Engineer: The target is the bacterial small ribosomal subunit protein bS6: MNAYELTVVLPGKITPAKKKQVLEKIESLIKTLKGKVKKIEEWGEIELAYTIKKNTTGFFLHFILELESKSGKILNSKFRLEEDIIRYLLIKGGDL

The starting nanobody, numbered sequentially along its chain, is: EVQLVESGGGLVQAGGSLRLSCVASGITLSGLLMAWYRQPPGNERDWVATIRPDTPNYADSVKGRFTVSRDNAKNTLYLQMNSLEPEDTATYYCWDFVQFIWGQGTLVTVSS

The predicted pose of the binder on its target:
Amino acid sequence: MNAYELTVVLPGKITPAKKKQVLEKIESLIKTLKGKVKKIEEWGEIELAYTIKKNTTGFFLHFILELESKSGKILNSKFRLEEDIIRYLLIKGGDL
Amino acid sequence: EVQLVESGGGLVQAGGSLRLSCVASGITLSGLLMAWYRQPPGNERDWVATIRPDTPNYADSVKGRFTVSRDNAKNTLYLQMNSLEPEDTATYYCWDFVQFIWGQGTLVTVSS
């Protein structure tokens, strides 16, 4: 188990219902990978420096996770399929 | 255009100190989650420190020796490195969690 930081960007105008659905999918996926979600921070709607998939703003979610190092490939494949995730990055990081 | 530019690296003897700077342009650093990472020669990029608006956090290997801070007036993130060891030799990068950008890095070499 290693500490990871995951930043997920959703469309800035995402509805509360879709945001909840995405959040639940992420938490479920982390549980399936036998990881732990240590902290979730909603950074909210932030203006993007460039348009991403036709969005000028993004809704930012930041996660502090514990994962096995091999989980990255699985997360990458699942996040690429998620329509409401317009950008994400998983990096090895530190604790709160 | 958004850029992060690291500087302040160099050659230093073990036990010495360096202060790294990361100057941002095109974005305002105030209130952002920022981090320092390092990549030792031939190895993967490792986390060094994160600074939330008011709270720093450090890798165990650097606790007590390194201090991350920011100067909002200068739009600059700092890493003060004290009691340097040869194992601290690496290229150091700053990271912005909002724009998903790295700087080009600054090399720190610690000789015995």

Analyst: All structures and binding effects here are predicted, not measured.

Engineer: What does L32F+Q99N do to the binder?

Analyst: Leu32 in CDR1 has no steady contact, while Gln99 in CDR3 hydrogen-bonds to the target's Ala49 backbone. Predicted affinity is essentially unchanged, and the variant's placement is uncertain. The starting design remains the current lead.

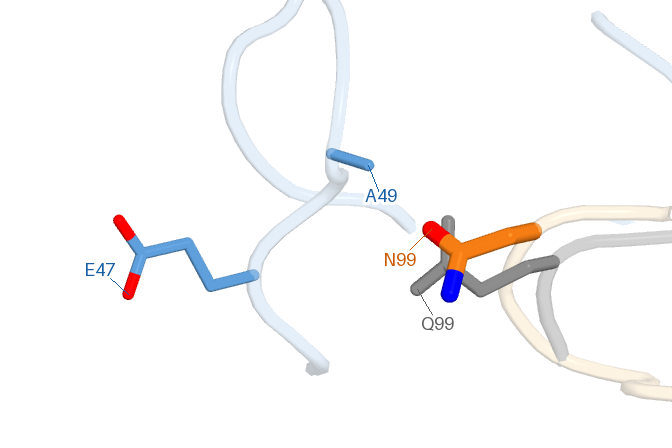
Q99N near target Glu47 and Ala49, with old side chains gray, new ones orange and target residues blue. Only one of the repeated predictions is pictured each time, with dashes for its possible hydrogen bonds; only those that persist from model to model count as bonds in the text.

Engineer: And F97D+V98P+Q99G+F100L?

Analyst: Besides Gln99, this replaces CDR3's Phe97, against target Glu5, Trp43, His62 and Ile91; Val98, against Trp43, Ile46 and Phe60; and Phe100, against Thr7, Val9 and Arg87 through Leu89. The calculation disfavors it. No reliable pose emerges, but losing both rings plausibly strips away hydrophobic packing.

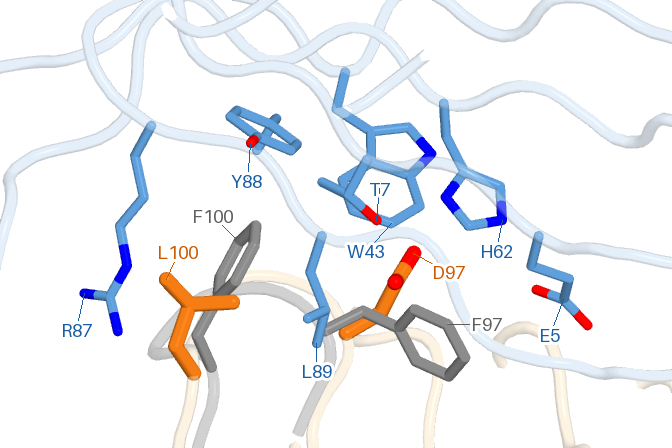
F97D and F100L overlaid on the earlier pose, near target Trp43 and Tyr88.

Engineer: What about F97R+Q99V?

Analyst: Phe97 covers the target's Trp43 and His62, and Gln99 bonds to Ala49. This pair is expected to reduce affinity. The pose is unresolved, though arginine may suit that largely nonpolar patch poorly.

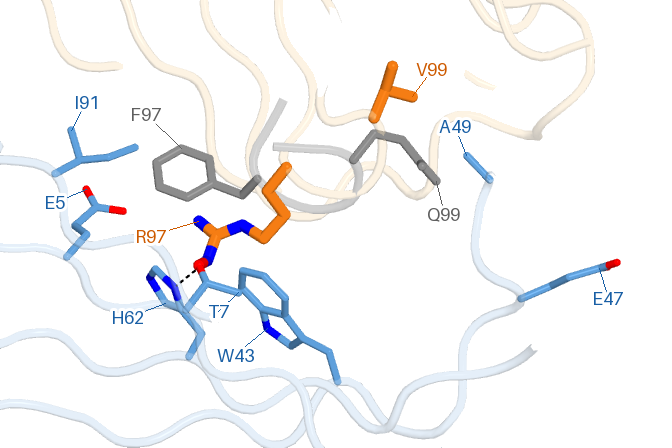
F97R and Q99V near target Trp43 and Ala49.

Engineer: How does L33G+N57D+F100H+I101P fare?

Analyst: Leu33 touches target Trp43 and His62, CDR2's Asn57 bonds to the backbone of target Asp95 and Leu96, Phe100 lies against the strands, and Ile101 is free. The variant is disfavored by the calculation, with no dependable pose. Lost packing or repulsion from target Asp95 could contribute.

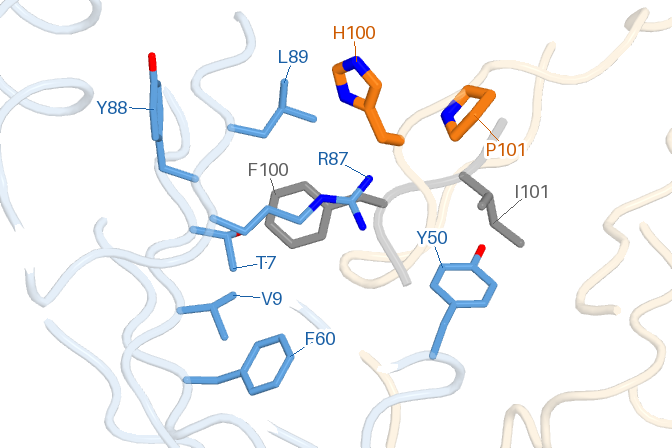
F100H and I101P overlaid on the earlier pose, near target Val9 and Tyr88.

Engineer: What happens with L29K+L32F+L33A+V98I?

Analyst: Leu29 and Leu32 lack steady contacts, while Leu33 and Val98 both meet target Trp43. The calculation favors this variant, making it the current lead. Ala33 keeps Trp43 but releases His62, Lys29 and Phe32 stay unengaged, and Gln99 loses its bond. Ile98 retains valine's partners and may fill the space better, though its contribution isn't isolated.

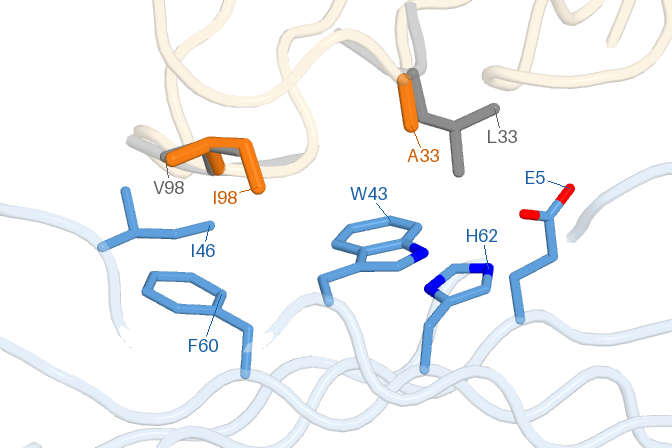
V98I and L33A near target Trp43, Ile46 and Phe60.

Engineer: What about S30F+F97I?

Analyst: Ser30 has no steady partner, and Phe97 rests against target Glu5, Trp43 and His62. Affinity is expected to fall. The binder shifts, leaving Ile97 touching only Thr7. Gln99 regains its Ala49 bond, but framework Tyr37 loses target Lys92. A branched side chain may substitute poorly for a flat ring.

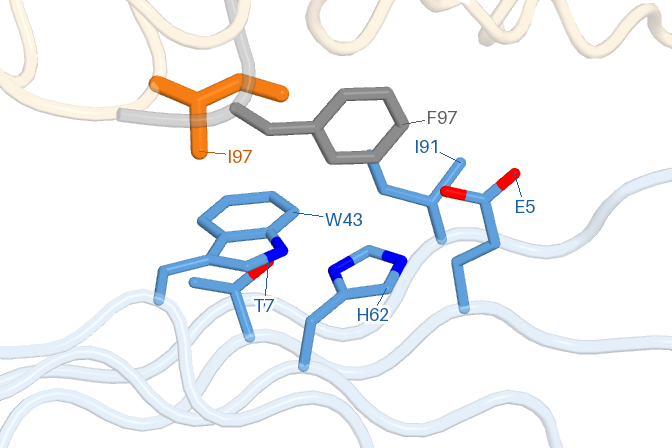
F97I near target Thr7, Trp43 and His62.

Engineer: And F97Y+Q99N?

Analyst: Phe97 has those same partners, while Gln99 only grazes target Ala49 and Arg87. The pair is expected to enhance affinity and becomes the current lead. Tyr97 preserves the ring contacts and hydrogen-bonds to Glu5, probably through its added hydroxyl, while Asn99 makes a backbone hydrogen bond with Arg87. In the framework, Tyr37 switches from target Lys92 to Glu5, and Glu44 forms a salt bridge with Lys92. Either mutation could contribute.

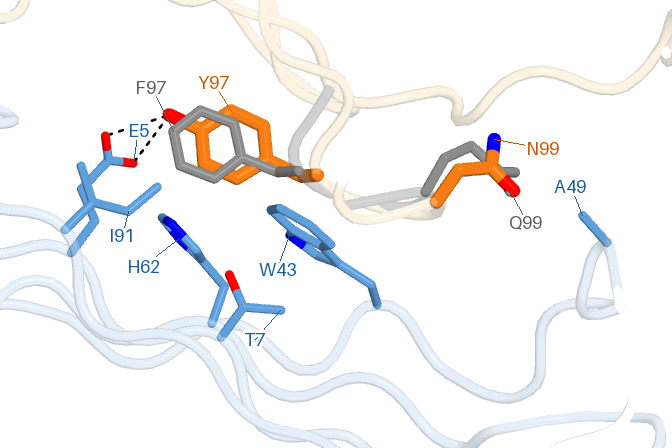
F97Y and Q99N near target Glu5, Trp43 and Ala49.

Engineer: What follows from A33S+R52G+Y97H+N99K?

Analyst: Ala33, Tyr97 and CDR2's Arg52 all touch target Trp43, with Arg52 also near the like-charged Lys39. Asn99 bonds to Arg87. The calculation strongly disfavors this variant. The pose moves: His97 still bonds to Glu5 but loses His62, Gly52 touches nothing, Lys99 trades Arg87 for Ala49, and the Lys92 salt bridge breaks. Keeping the Glu5 bond appears insufficient.

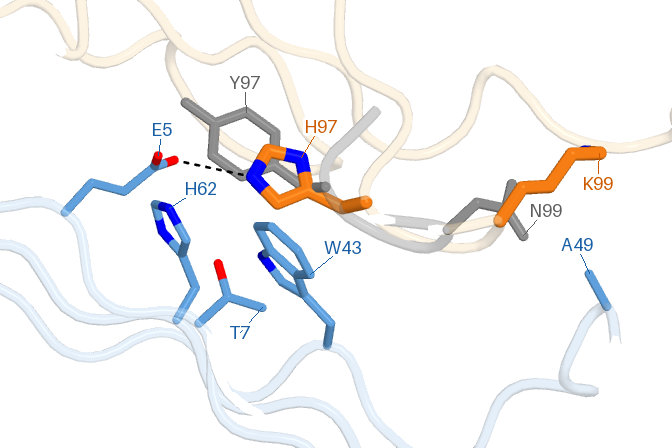
Y97H and N99K near target Glu5, Trp43 and Ala49.

Engineer: How about T28V+G31M+M34Q+P53D?

Analyst: None of these CDR1 and CDR2 residues steadily touches the target. A large gain in affinity is predicted, and this becomes the current lead. The replacements make no steady contacts either, but Lys29 gains target Ala49, Ala59 gains Asp95, Trp47 exchanges Gly94 for Leu96, and Arg52 leaves Lys39. Subtle loop rearrangement is possible, but the contacts don't establish the cause.

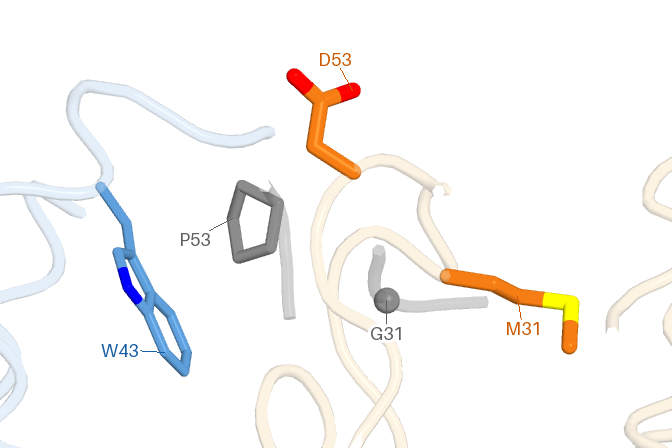
P53D and G31M with target Trp43.

Engineer: What does Y97K+F100R do?

Analyst: Tyr97 bonds to target Glu5, and Phe100 lies against Val9, Tyr88 and their neighbors. Expected affinity drops sharply, and no trustworthy pose emerges. Flexible cations probably cannot replace the rings' packing, and Arg100 might repel target Arg87.

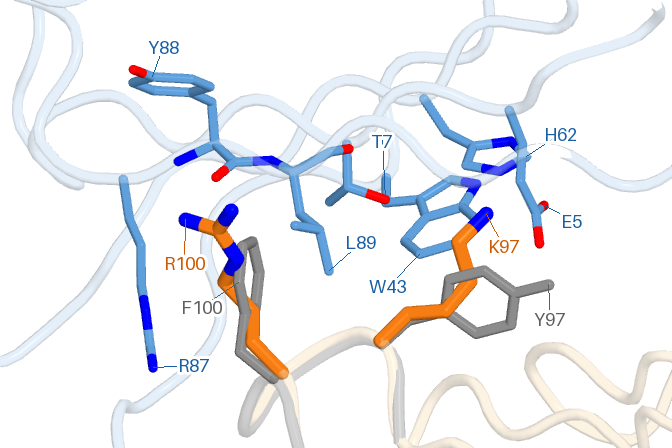
F100R and Y97K overlaid on the earlier pose, near target Glu5 and Arg87.

Engineer: And K29R+S30N+M31P+I98V?

Analyst: Lys29 forms a salt bridge with target Glu47 and touches Leu48 and Ala49. Ser30 skims Ile46 and Glu47, Met31 is free, and Ile98 contacts Trp43, Ile46 and Phe60. This variant is heavily disfavored by the calculation. Arg29 keeps only Glu47, Val98 keeps only Ile46, and Asn30 meets Ile46. Tyr97 loses His62 and Asn99 its bond, suggesting a loosening across both loops.

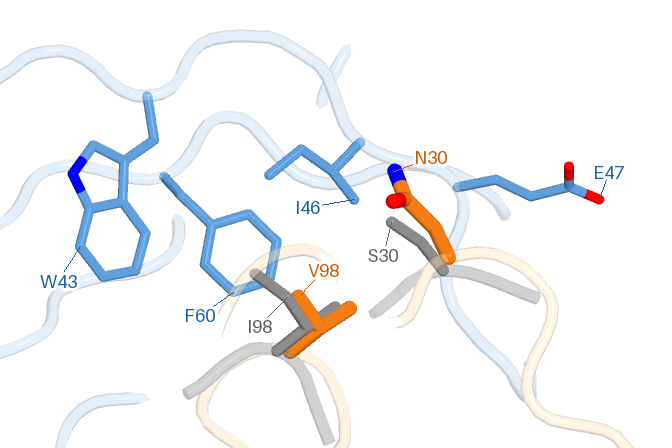
I98V and S30N near target Ile46 and Glu47.

Engineer: What about I27V+F32R+I98L+N99D?

Analyst: Ile27 brushes target Ala49, Phe32 now shares Trp43 and Ile46 with Ile98, and Asn99 bonds to Arg87. The set is expected to reduce affinity greatly. Val27 disengages, Arg32 loses Trp43, Leu98 loses Ile46, and Asp99 lacks the bond. Together these losses suggest that the hydrophobic patch is sensitive to side-chain shape.

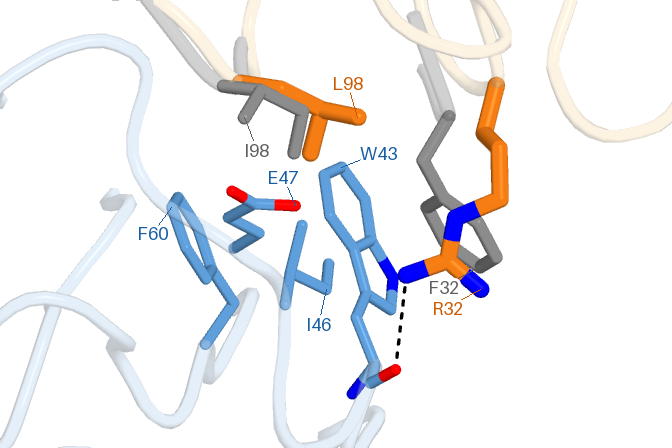
I98L and F32R near target Trp43 and Ile46.

Engineer: How does F32L+A33F+I98V+F100R fare?

Analyst: Phe32, Ala33 and Ile98 surround target Trp43, while Phe100 contacts Arg87 through Leu89. The calculation disfavors it by a wide margin. With the pose uncertain, crowding at 33 and charge at 100 are only possible explanations.

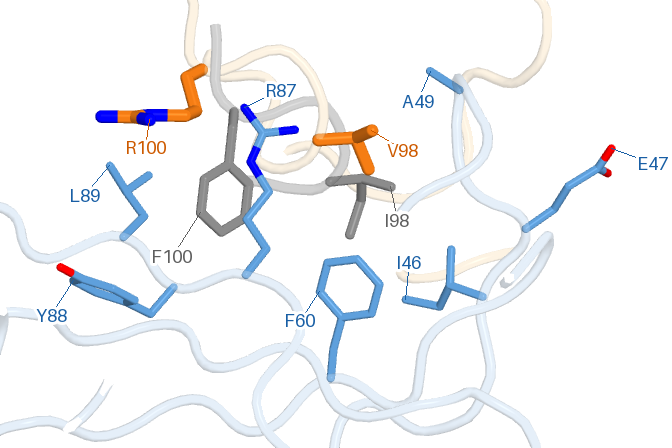
F100R and I98V near target Phe60 and Arg87.

Engineer: And S30G+F32L+Y97E+F100G?

Analyst: Ser30 sits at the interface's edge, Phe32 and Tyr97 touch target Trp43, and Phe100 meets Val9. Much weaker binding is predicted, without a settled pose. Removing these rings likely sacrifices packing, and Glu97 could repel target Glu5.

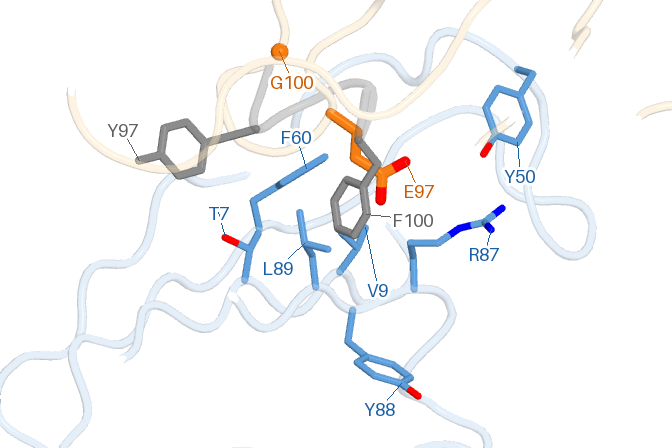
Y97E and F100G near target Val9 and Tyr88.

Engineer: What happens with S30R+Y97F+I98Y+F100L?

Analyst: Ser30 grazes target Glu47, Tyr97 bonds to Glu5, Ile98 contacts Phe60, and Phe100 meets Tyr88. The variant is strongly disfavored by the calculation, its placement unclear. Earlier leads accommodate Phe97, so bulk at 98 or the lost ring at 100 may matter more.

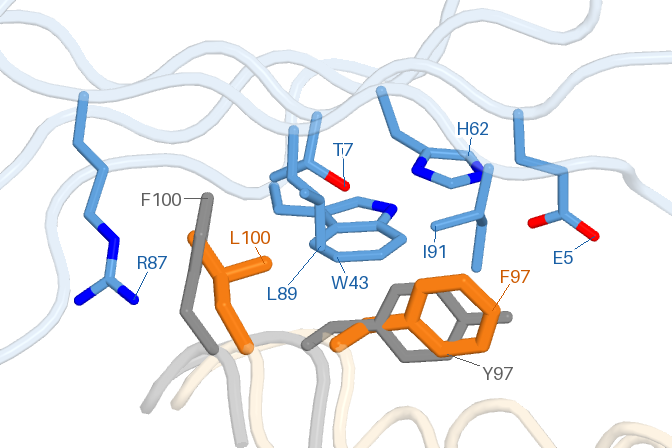
Y97F and F100L near target Glu5 and Leu89.

Engineer: And A59L+Y97W+I98A+F100I?

Analyst: Ala59 touches target Asp95, Tyr97 and Ile98 flank Trp43, and Phe100 reaches Leu89. Predicted affinity falls steeply, with no convincing pose. Hydrophobicity alone seems inadequate when the shapes change.

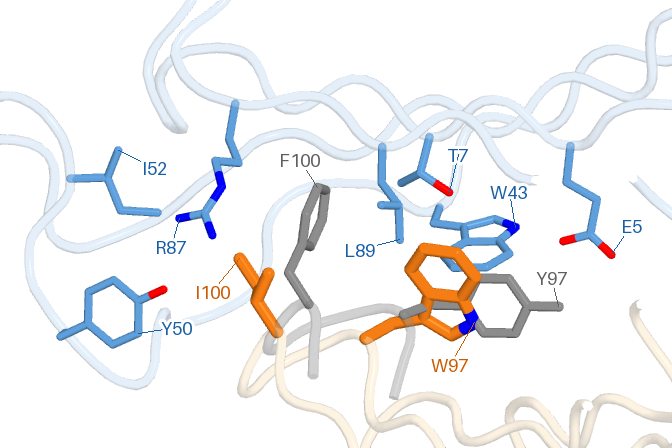
Y97W and F100I near target Trp43 and Leu89.

Engineer: Which design comes out best?

Analyst: The one combining L29K+L32F+L33A+V98I, F97Y+Q99N and T28V+G31M+M34Q+P53D has a confidently modelled interface and is expected to bind far better than the start. Its sequence is: EVQLVESGGGLVQAGGSLRLSCVASGIVKSMFAQAWYRQPPGNERDWVATIRDDTPNYADSVKGRFTVSRDNAKNTLYLQMNSLEPEDTATYYCWDYINFIWGQGTLVTVSS

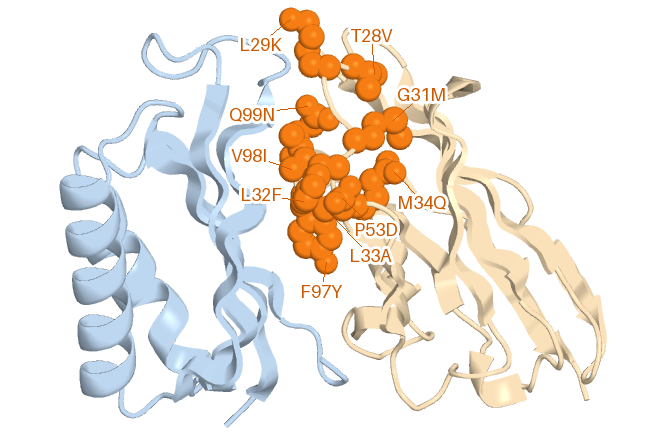
The final complex, with the target pale blue, the binder pale orange and side chains differing from the start as orange spheres.

Engineer: What does this target want from a binder?

Analyst: The predictions favor closely fitted hydrophobic side chains against its strands, led by CDR3. Tyr97 covers target Trp43 and His62 while bonding to Glu5, Ile98 fits Trp43, Ile46 and Phe60, and Phe100 lies against Val9 and Arg87 through Leu89. The binder's Phe32 and small Ala33 add to the Trp43 patch, and its Trp95 and Trp102 cover target Ile91.

Around that core, the favored design matches charges: binder Lys29 with target Glu47, Arg52 with Glu41, and Glu44 with Lys92. Since mutations come in groups, individual preferences remain inferences. Still, the predictions argue against putting charge at 97 or 100, replacing Phe100, or reshaping Ile98, even conservatively.